A tryptophan, flanked by other aromatic and aliphatic side chains, marks this site on a peptidyl-prolyl cis-trans isomerase from Actinomycetes. The binder is a 122-residue nanobody. All structures and outcomes here are computed, and none has been tested experimentally.

Target: MENITVTGDFGRKPSLTFENTPSEELLVEVLNEGDGQVVEAGDTIHCHYLGQIFNGGVFDNSYDRGQALSFQIGVGMVIRGWDDGLVGQRVGSRVLLSIPPEYGYGARGVPQAGIGGTDTLVFVTDILGVA

Starting nanobody: QVQLVESGGALVQPGGSLRLSCAASGFTVSSYLMRWYRQAPGKEREWVATINGGNGNIAYEDSVKGRFTISRDDARNTVYLQMNSLKPEDTAVYYCAKADSLVFLGDGYLSWGQGTQVTVSS

The predicted pose of the binder on its target:
Amino acid sequence: MENITVTGDFGRKPSLTFENTPSEELLVEVLNEGDGQVVEAGDTIHCHYLGQIFNGGVFDNSYDRGQALSFQIGVGMVIRGWDDGLVGQRVGSRVLLSIPPEYGYGARGVPQAGIGGTDTLVFVTDILGVA
Amino acid sequence: QVQLVESGGALVQPGGSLRLSCAASGFTVSSYLMRWYRQAPGKEREWVATINGGNGNIAYEDSVKGRFTISRDDARNTVYLQMNSLKPEDTAVYYCAKADSLVFLGDGYLSWGQGTQVTVSS
């Protein structure tokens, strides 16, 4: 993605820098493709991630907690941008997601986290495994 | 194992104050979004206040704003809810909750404590 630069290695907390304005579309880019099992809808996967508002602050990340997130992908447990963007990826991949509000929290946002209804969310997600 | 233990609930008169505590184990409160909820008899559990450890954001439900203050003590791994100017409408079981990740939709993926009873009556 031309307007998003990601630095850092798979498994370690990335840094993001932004240019211009975000896309209005859901964008998915594999920054580093893993060689593991393909993620299927319904799988329980283990991920490290960092979530940041485009041109804004980091609102969540698992790297600083030292504990990966485990959950069932592709079944509506998480925001749509994750379900749509992570199903079909390989274990060991670092995936960059640019998530417009429609694929995130919608027009309500998450005021408790400083996320507005027009913010585009950017995630870097490291797929560590399938349980 | 994640555990959340609330304490400090009591019977108090209208206009009084209480401080609730949420002692956490199995994780670091400063790394997560920590929330207080309450449930009055026969009502759905409702959000009260949030403190986000990562970016420092604090938010309150409108009816408690200006009366309640959420805070934390990182050395004790404990979250607090200072409740002032208490009203009979504040009577509820108060729950502490840990949000595992903001990517989860809804409240079904929160880790909950057992709750502490607050009763405000004459």

Numbering runs sequentially along each chain, not by an antibody scheme. Every swap is made in the incumbent, the best nanobody so far, and is carried forward only if its variant takes over.

## Variant 1: V103G

Val103 in CDR3 rests against the target's Trp82 and Phe123, and pairs backbones with its Ile79. Is the modelled effect of V103G on affinity positive, negative or null?

Prediction: Strongly negative. No reliable pose emerges. Glycine probably leaves the aromatic pocket empty and loosens the loop.

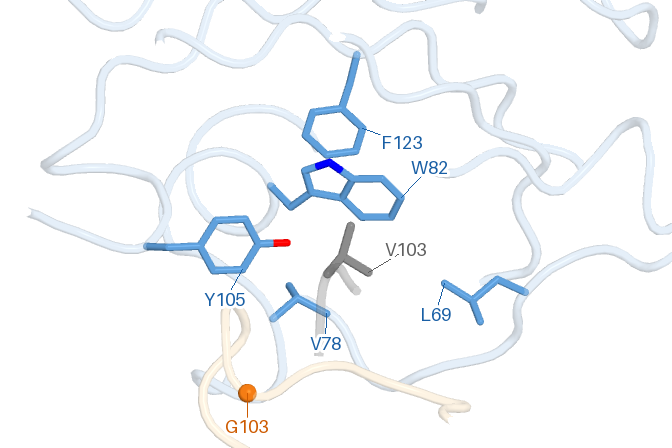
V103G overlaid on the earlier pose, with the old side chain gray, the new residue orange, and target residues, including Trp82 and Phe123, blue. Dashes in these pictures mark polar contacts in a single prediction; a bond that most other predictions lack is treated as absent in the text.

## Variant 2: F104G, L105R

In CDR3, Phe104 touches target Leu69, Phe71 and Val78, while Leu105 lies along target Met77, Val78 and Ile79. Is this variant expected to outperform the incumbent?

Prediction: No, it underperforms, and its placement is uncertain. Losing the ring is a plausible cause, though the swaps are not separated.

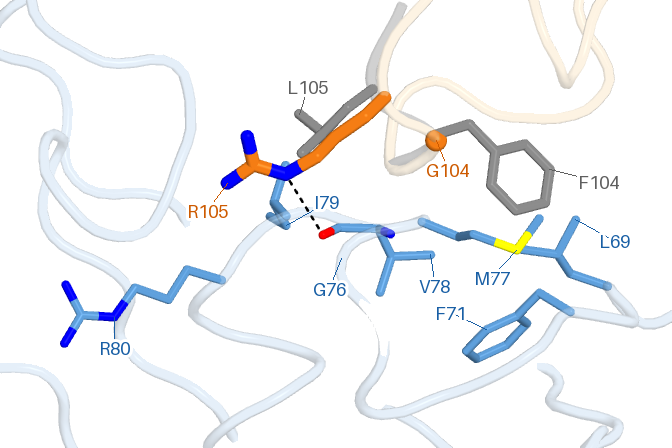
F104G and L105R near target Leu69, Phe71 and Val78.

## Variant 3: G54N, N57F, L105R

In CDR2, Gly54 has no stable contact and Asn57 grazes target residues Gln112 to Gly114. Leu105 pairs backbones with target Met77. Do these swaps weaken or strengthen predicted binding?

Prediction: They strengthen it greatly, making a new incumbent. Asn54 meets the target's Phe59 and Asp60 and hydrogen-bonds to its Asn61. Phe57 covers the stretch Asn57 grazed, and Arg105 adds a bond to target Val78's backbone. The fuller CDR2 interface probably helps, but no swap is isolated.

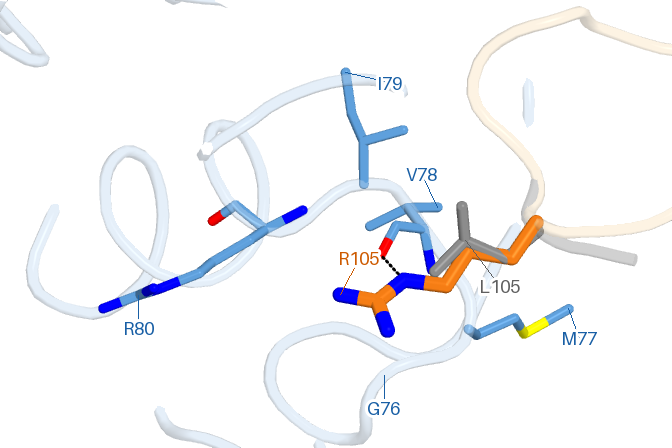
L105R beside target Gly76, Met77 and Val78.

## Variant 4: V103I, F104L

Val103 sits against target Trp82, and Phe104 spans target Leu69, Phe71, Met77 and Val78. If we make both swaps, do we lose predicted affinity?

Prediction: Yes, it falls. Ile103 adds contact with target Leu69 and Val78, but Leu104 loses target Phe71 and Val78. Either pocket crowding or the missing ring could be responsible.

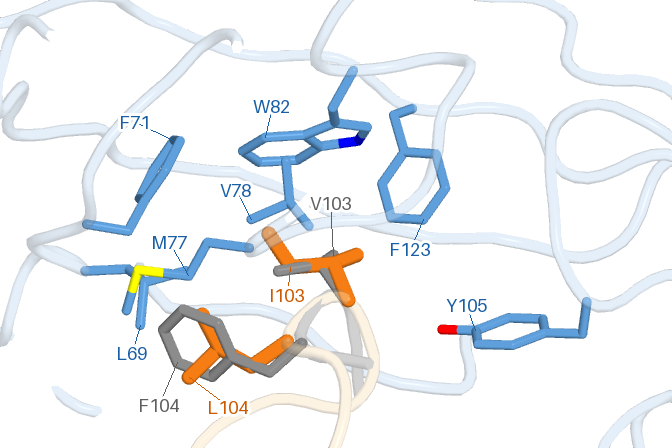
V103I and F104L among target Phe71, Val78 and Trp82.

## Variant 5: D107E

Asp107 in CDR3 makes no lasting target contact. Does D107E weaken modelled binding?

Prediction: No, it looks unaffected. Glu107 keeps the charge and likewise finds no partner.

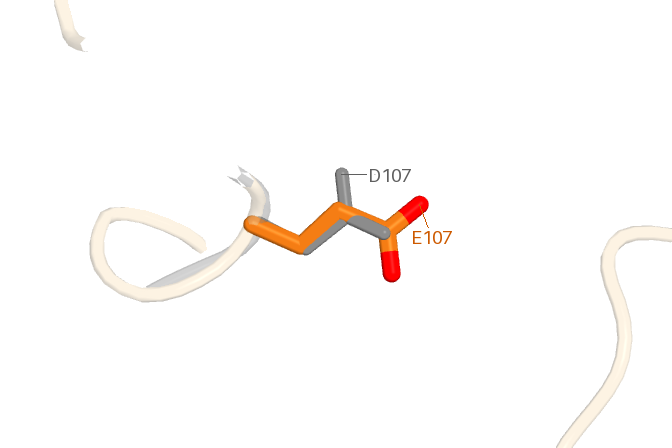
D107E, with no target residue close enough to show.

## Variant 6: L33D

Leu33 in CDR1 leans on target Ala113. Does L33D strengthen predicted binding?

Prediction: Yes, and the swap joins the incumbent. Asp33 only brushes that alanine, so the contacts do not explain the gain.

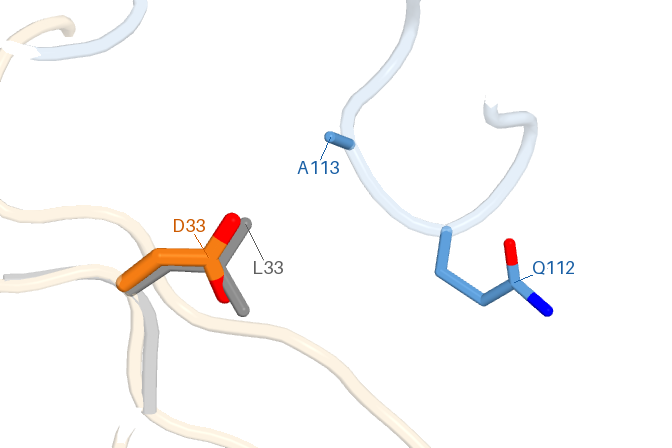
L33D near target Gln112 and Ala113.

## Variant 7: D33Y, N52M, Y109V

Asp33 and CDR3's Tyr109 skim target Ala113 and Val110, respectively. Asn52 in CDR2 hydrogen-bonds to target Phe59's backbone. Is the computed effect on affinity positive, negative or null?

Prediction: Strongly negative, with no dependable pose. Methionine cannot reproduce the asparagine's bond, and Tyr33 may be too bulky, but blame cannot be divided.

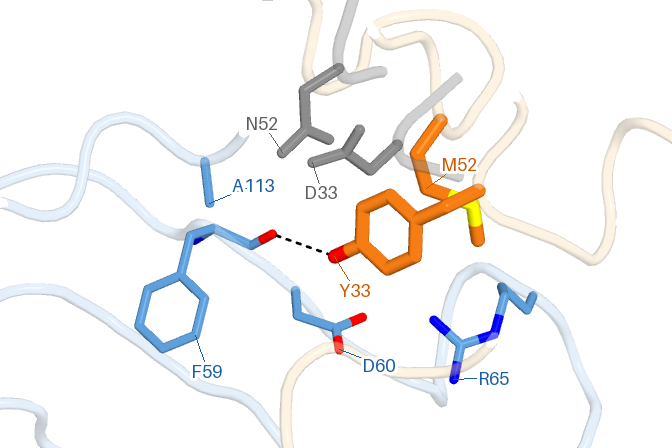
D33Y and N52M near target Phe59, Asp60 and Ala113.

## Variant 8: R105L

Arg105 lies along target Met77, Val78 and Ile79. Is the R105L variant expected to outperform the incumbent?

Prediction: No, they perform alike, so arginine stays. Leucine keeps the backbone bond to target Met77, which may matter more than the side chain.

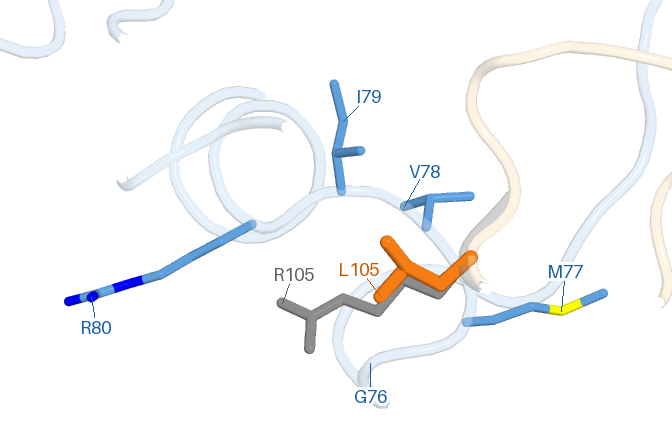
R105L beside target Met77, Val78 and Ile79.

## Variant 9: S31T, N54D, R105Q

Ser31 in CDR1 touches target Arg65, Asn54 bonds to target Phe59 and Asn61, and Arg105 pairs with target Met77. Do these swaps weaken or strengthen modelled binding?

Prediction: Neither; it holds steady. Thr31 reaches target Asp64, and Gln105 keeps the backbone pairing. Asp54 still bonds to target Asn61 but approaches the like charges of target Asp60 and Asp64. Gains and costs may cancel.

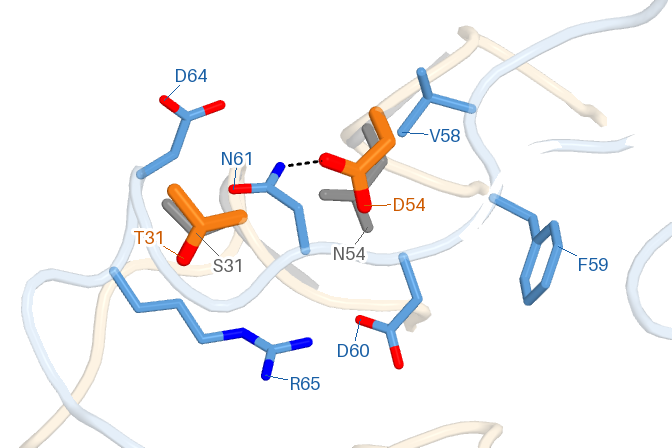
S31T and N54D near target Asp60, Asp64 and Arg65.

## Variant 10: Y32F, N54V, F104M

Tyr32 in CDR1 hydrogen-bonds to target Arg65, and Asn54 to target Phe59 and Asn61. Phe104 covers the hydrophobic patch around target Leu69. If we make these swaps, do we lose computed affinity?

Prediction: Yes, it drops. Phe32 and Val54 stay in contact but forfeit those bonds, and Met104 loses target Leu69 and Val78. Any of these losses could contribute.

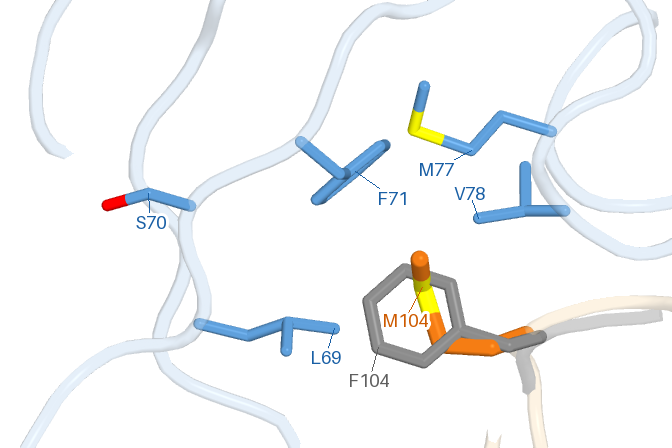
F104M near target Leu69, Phe71 and Met77.

## Variant 11: S31L

Ser31 contacts only target Arg65. Does S31L weaken predicted binding?

Prediction: No, it strengthens it, and the variant takes over. Leu31 lies against target Asp64 and Arg65, and its backbone bonds to the latter. Threonine made similar contacts in a neutral combination, so leucine's larger nonpolar surface may be the difference.

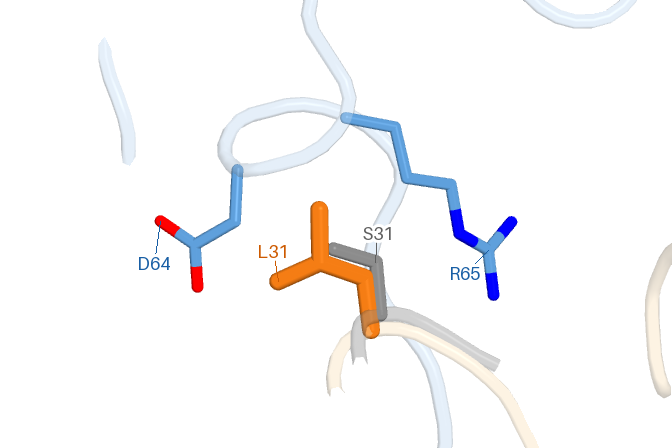
S31L beside target Asp64 and Arg65.

## Variant 12: F104Y

Phe104 rests on target Leu69, Phe71, Met77 and Val78. Does F104Y strengthen modelled binding?

Prediction: No, it stays about the same, and phenylalanine remains. Tyr104 keeps all but target Phe71, suggesting that either ring suits the patch.

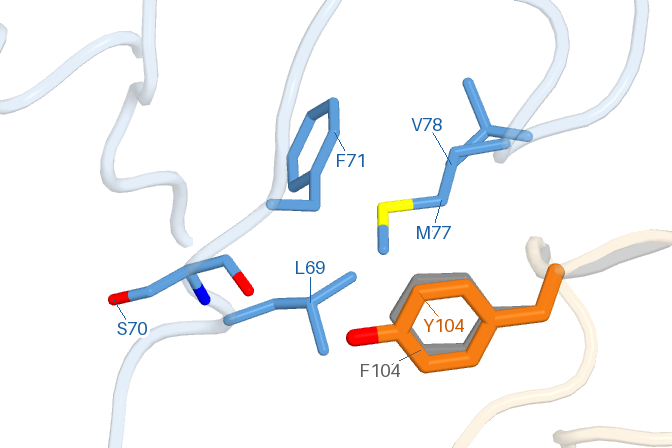
F104Y near target Leu69, Phe71 and Val78.

## Variant 13: D107E

Asp107 still lacks a steady partner in the present incumbent. Is the expected effect of D107E on affinity positive, negative or null?

Prediction: Null. The extra methylene apparently brings nothing within reach.

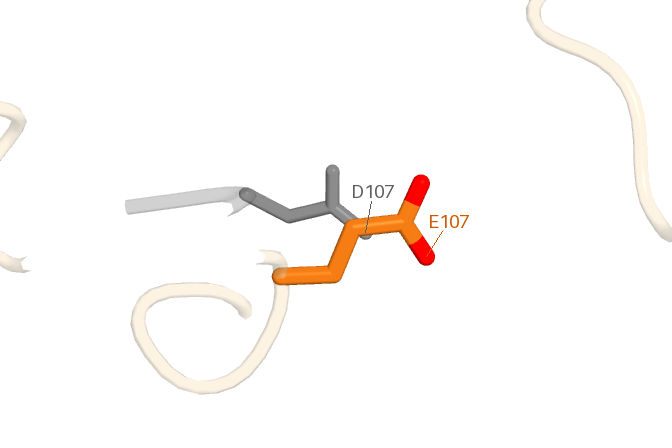
D107E, with no target residue near enough to draw.

## Variant 14: L31Q, F57I

Leu31 meets target Asp64 and Arg65, while Phe57 covers target Ala113 and Gly114. Is this variant predicted to outperform the incumbent?

Prediction: No, it underperforms badly. Gln31 bonds to target Asp64's backbone and Ile57 keeps the same neighbours, so the contacts hardly explain the drop. Leucine's nonpolar surface, the flat ring or both may be missed.

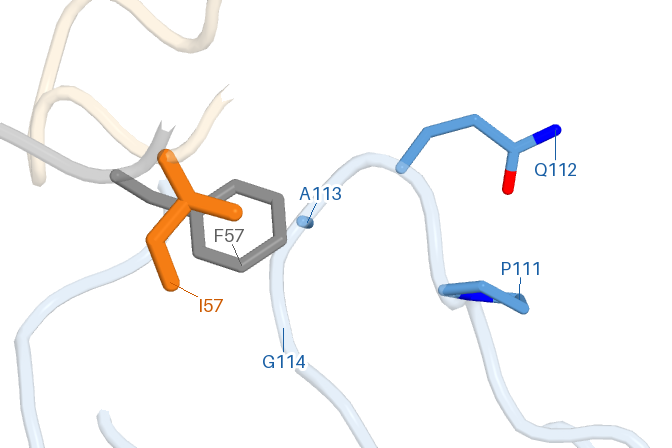
F57I beside target Gln112, Ala113 and Gly114.

## Variant 15: N54Y

Asn54 hydrogen-bonds to the target's Asn61 and to its Phe59 backbone. Does N54Y weaken or strengthen computed binding?

Prediction: It weakens it sharply. Tyr54 touches target Asp60 and bonds to target Asn61's backbone but loses target Phe59, while binder Asn55 slips off target Val58. The large ring probably displaces CDR2 from this strand.

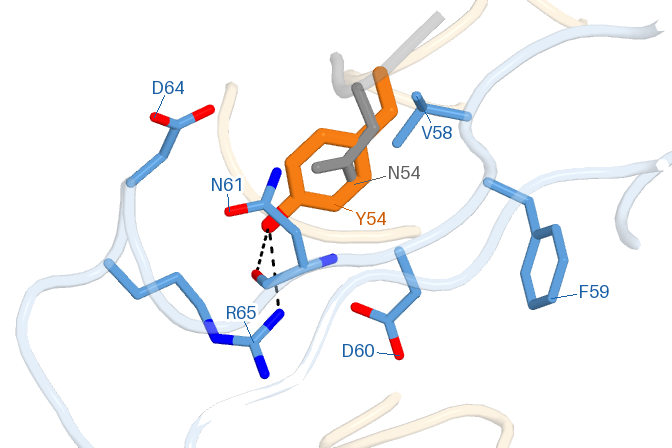
N54Y near target Val58, Phe59 and Asn61.

## Variant 16: R105L

Arg105 now touches target Gly76 and bonds to the backbones of target Met77 and Val78. If we make R105L, do we lose predicted affinity?

Prediction: No, it is kept, though the incumbent stands. Leu105 retains the bond to target Met77 and lies against target Val78 and Ile79, again suggesting a tolerant position.

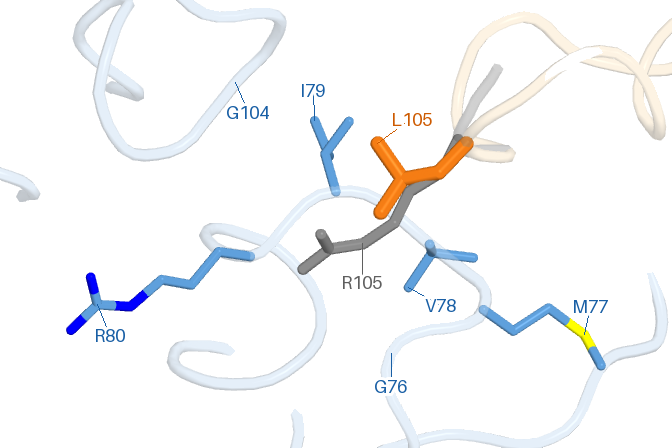
R105L along target Gly76 to Arg80.

## Variant 17: F104Y, Y109R

Phe104 occupies the patch around target Leu69, while Tyr109 has no stable contact. Does this pair of swaps weaken modelled binding?

Prediction: No, it strengthens it, and both are kept. Tyr104 gains a backbone hydrogen bond to target Tyr105, and binder Arg105 forms a salt bridge with target Asp83. Arg109 merely grazes target Met77. Since F104Y alone is neutral, Y109R probably acts indirectly, perhaps together with it.

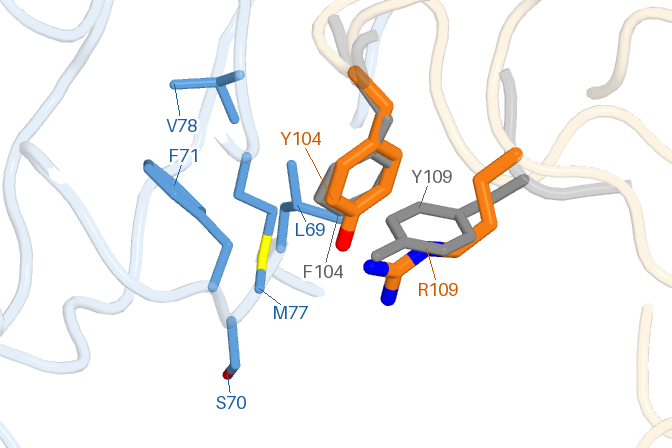
F104Y and Y109R, with target Leu69, Met77 and Val78.

## What this target wants

Variant 17 is the best overall and is predicted to bind far better than the start. It carries S31L, L33D, G54N, N57F, F104Y, L105R and Y109R.

Final nanobody: QVQLVESGGALVQPGGSLRLSCAASGFTVSLYDMRWYRQAPGKEREWVATINGNNGFIAYEDSVKGRFTISRDDARNTVYLQMNSLKPEDTAVYYCAKADSLVYRGDGRLSWGQGTQVTVSS

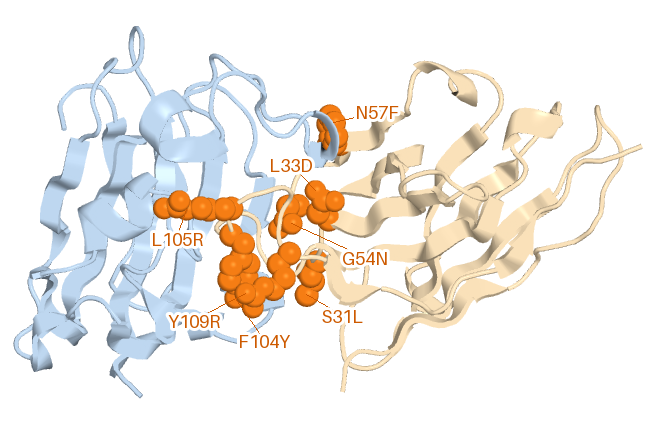
The final complex, with the target pale blue, the binder pale orange and side chains changed from the start as orange spheres.

The predictions favor a hydrophobic CDR3 core: Leu102 against target Phe59, Val103 against target Trp82 and Phe123, and an aromatic ring at binder position 104. Position 105 pairs backbones with target Met77 and accepts arginine or leucine, although only arginine offers the final salt bridge.

Around that core, the favored binders have leucine at 31 beside target Arg65, compact hydrogen-bonding side chains at 52 and 54, and phenylalanine at 57 over target Ala113 and Gly114. Binder Asp33 and, alongside Tyr104, Arg109 are favored for less clear reasons.

The predictions argue most directly against glycine at 103 and tyrosine at 54. Removing the ring at 57 or 104 also looks risky, though that evidence comes only from combined swaps.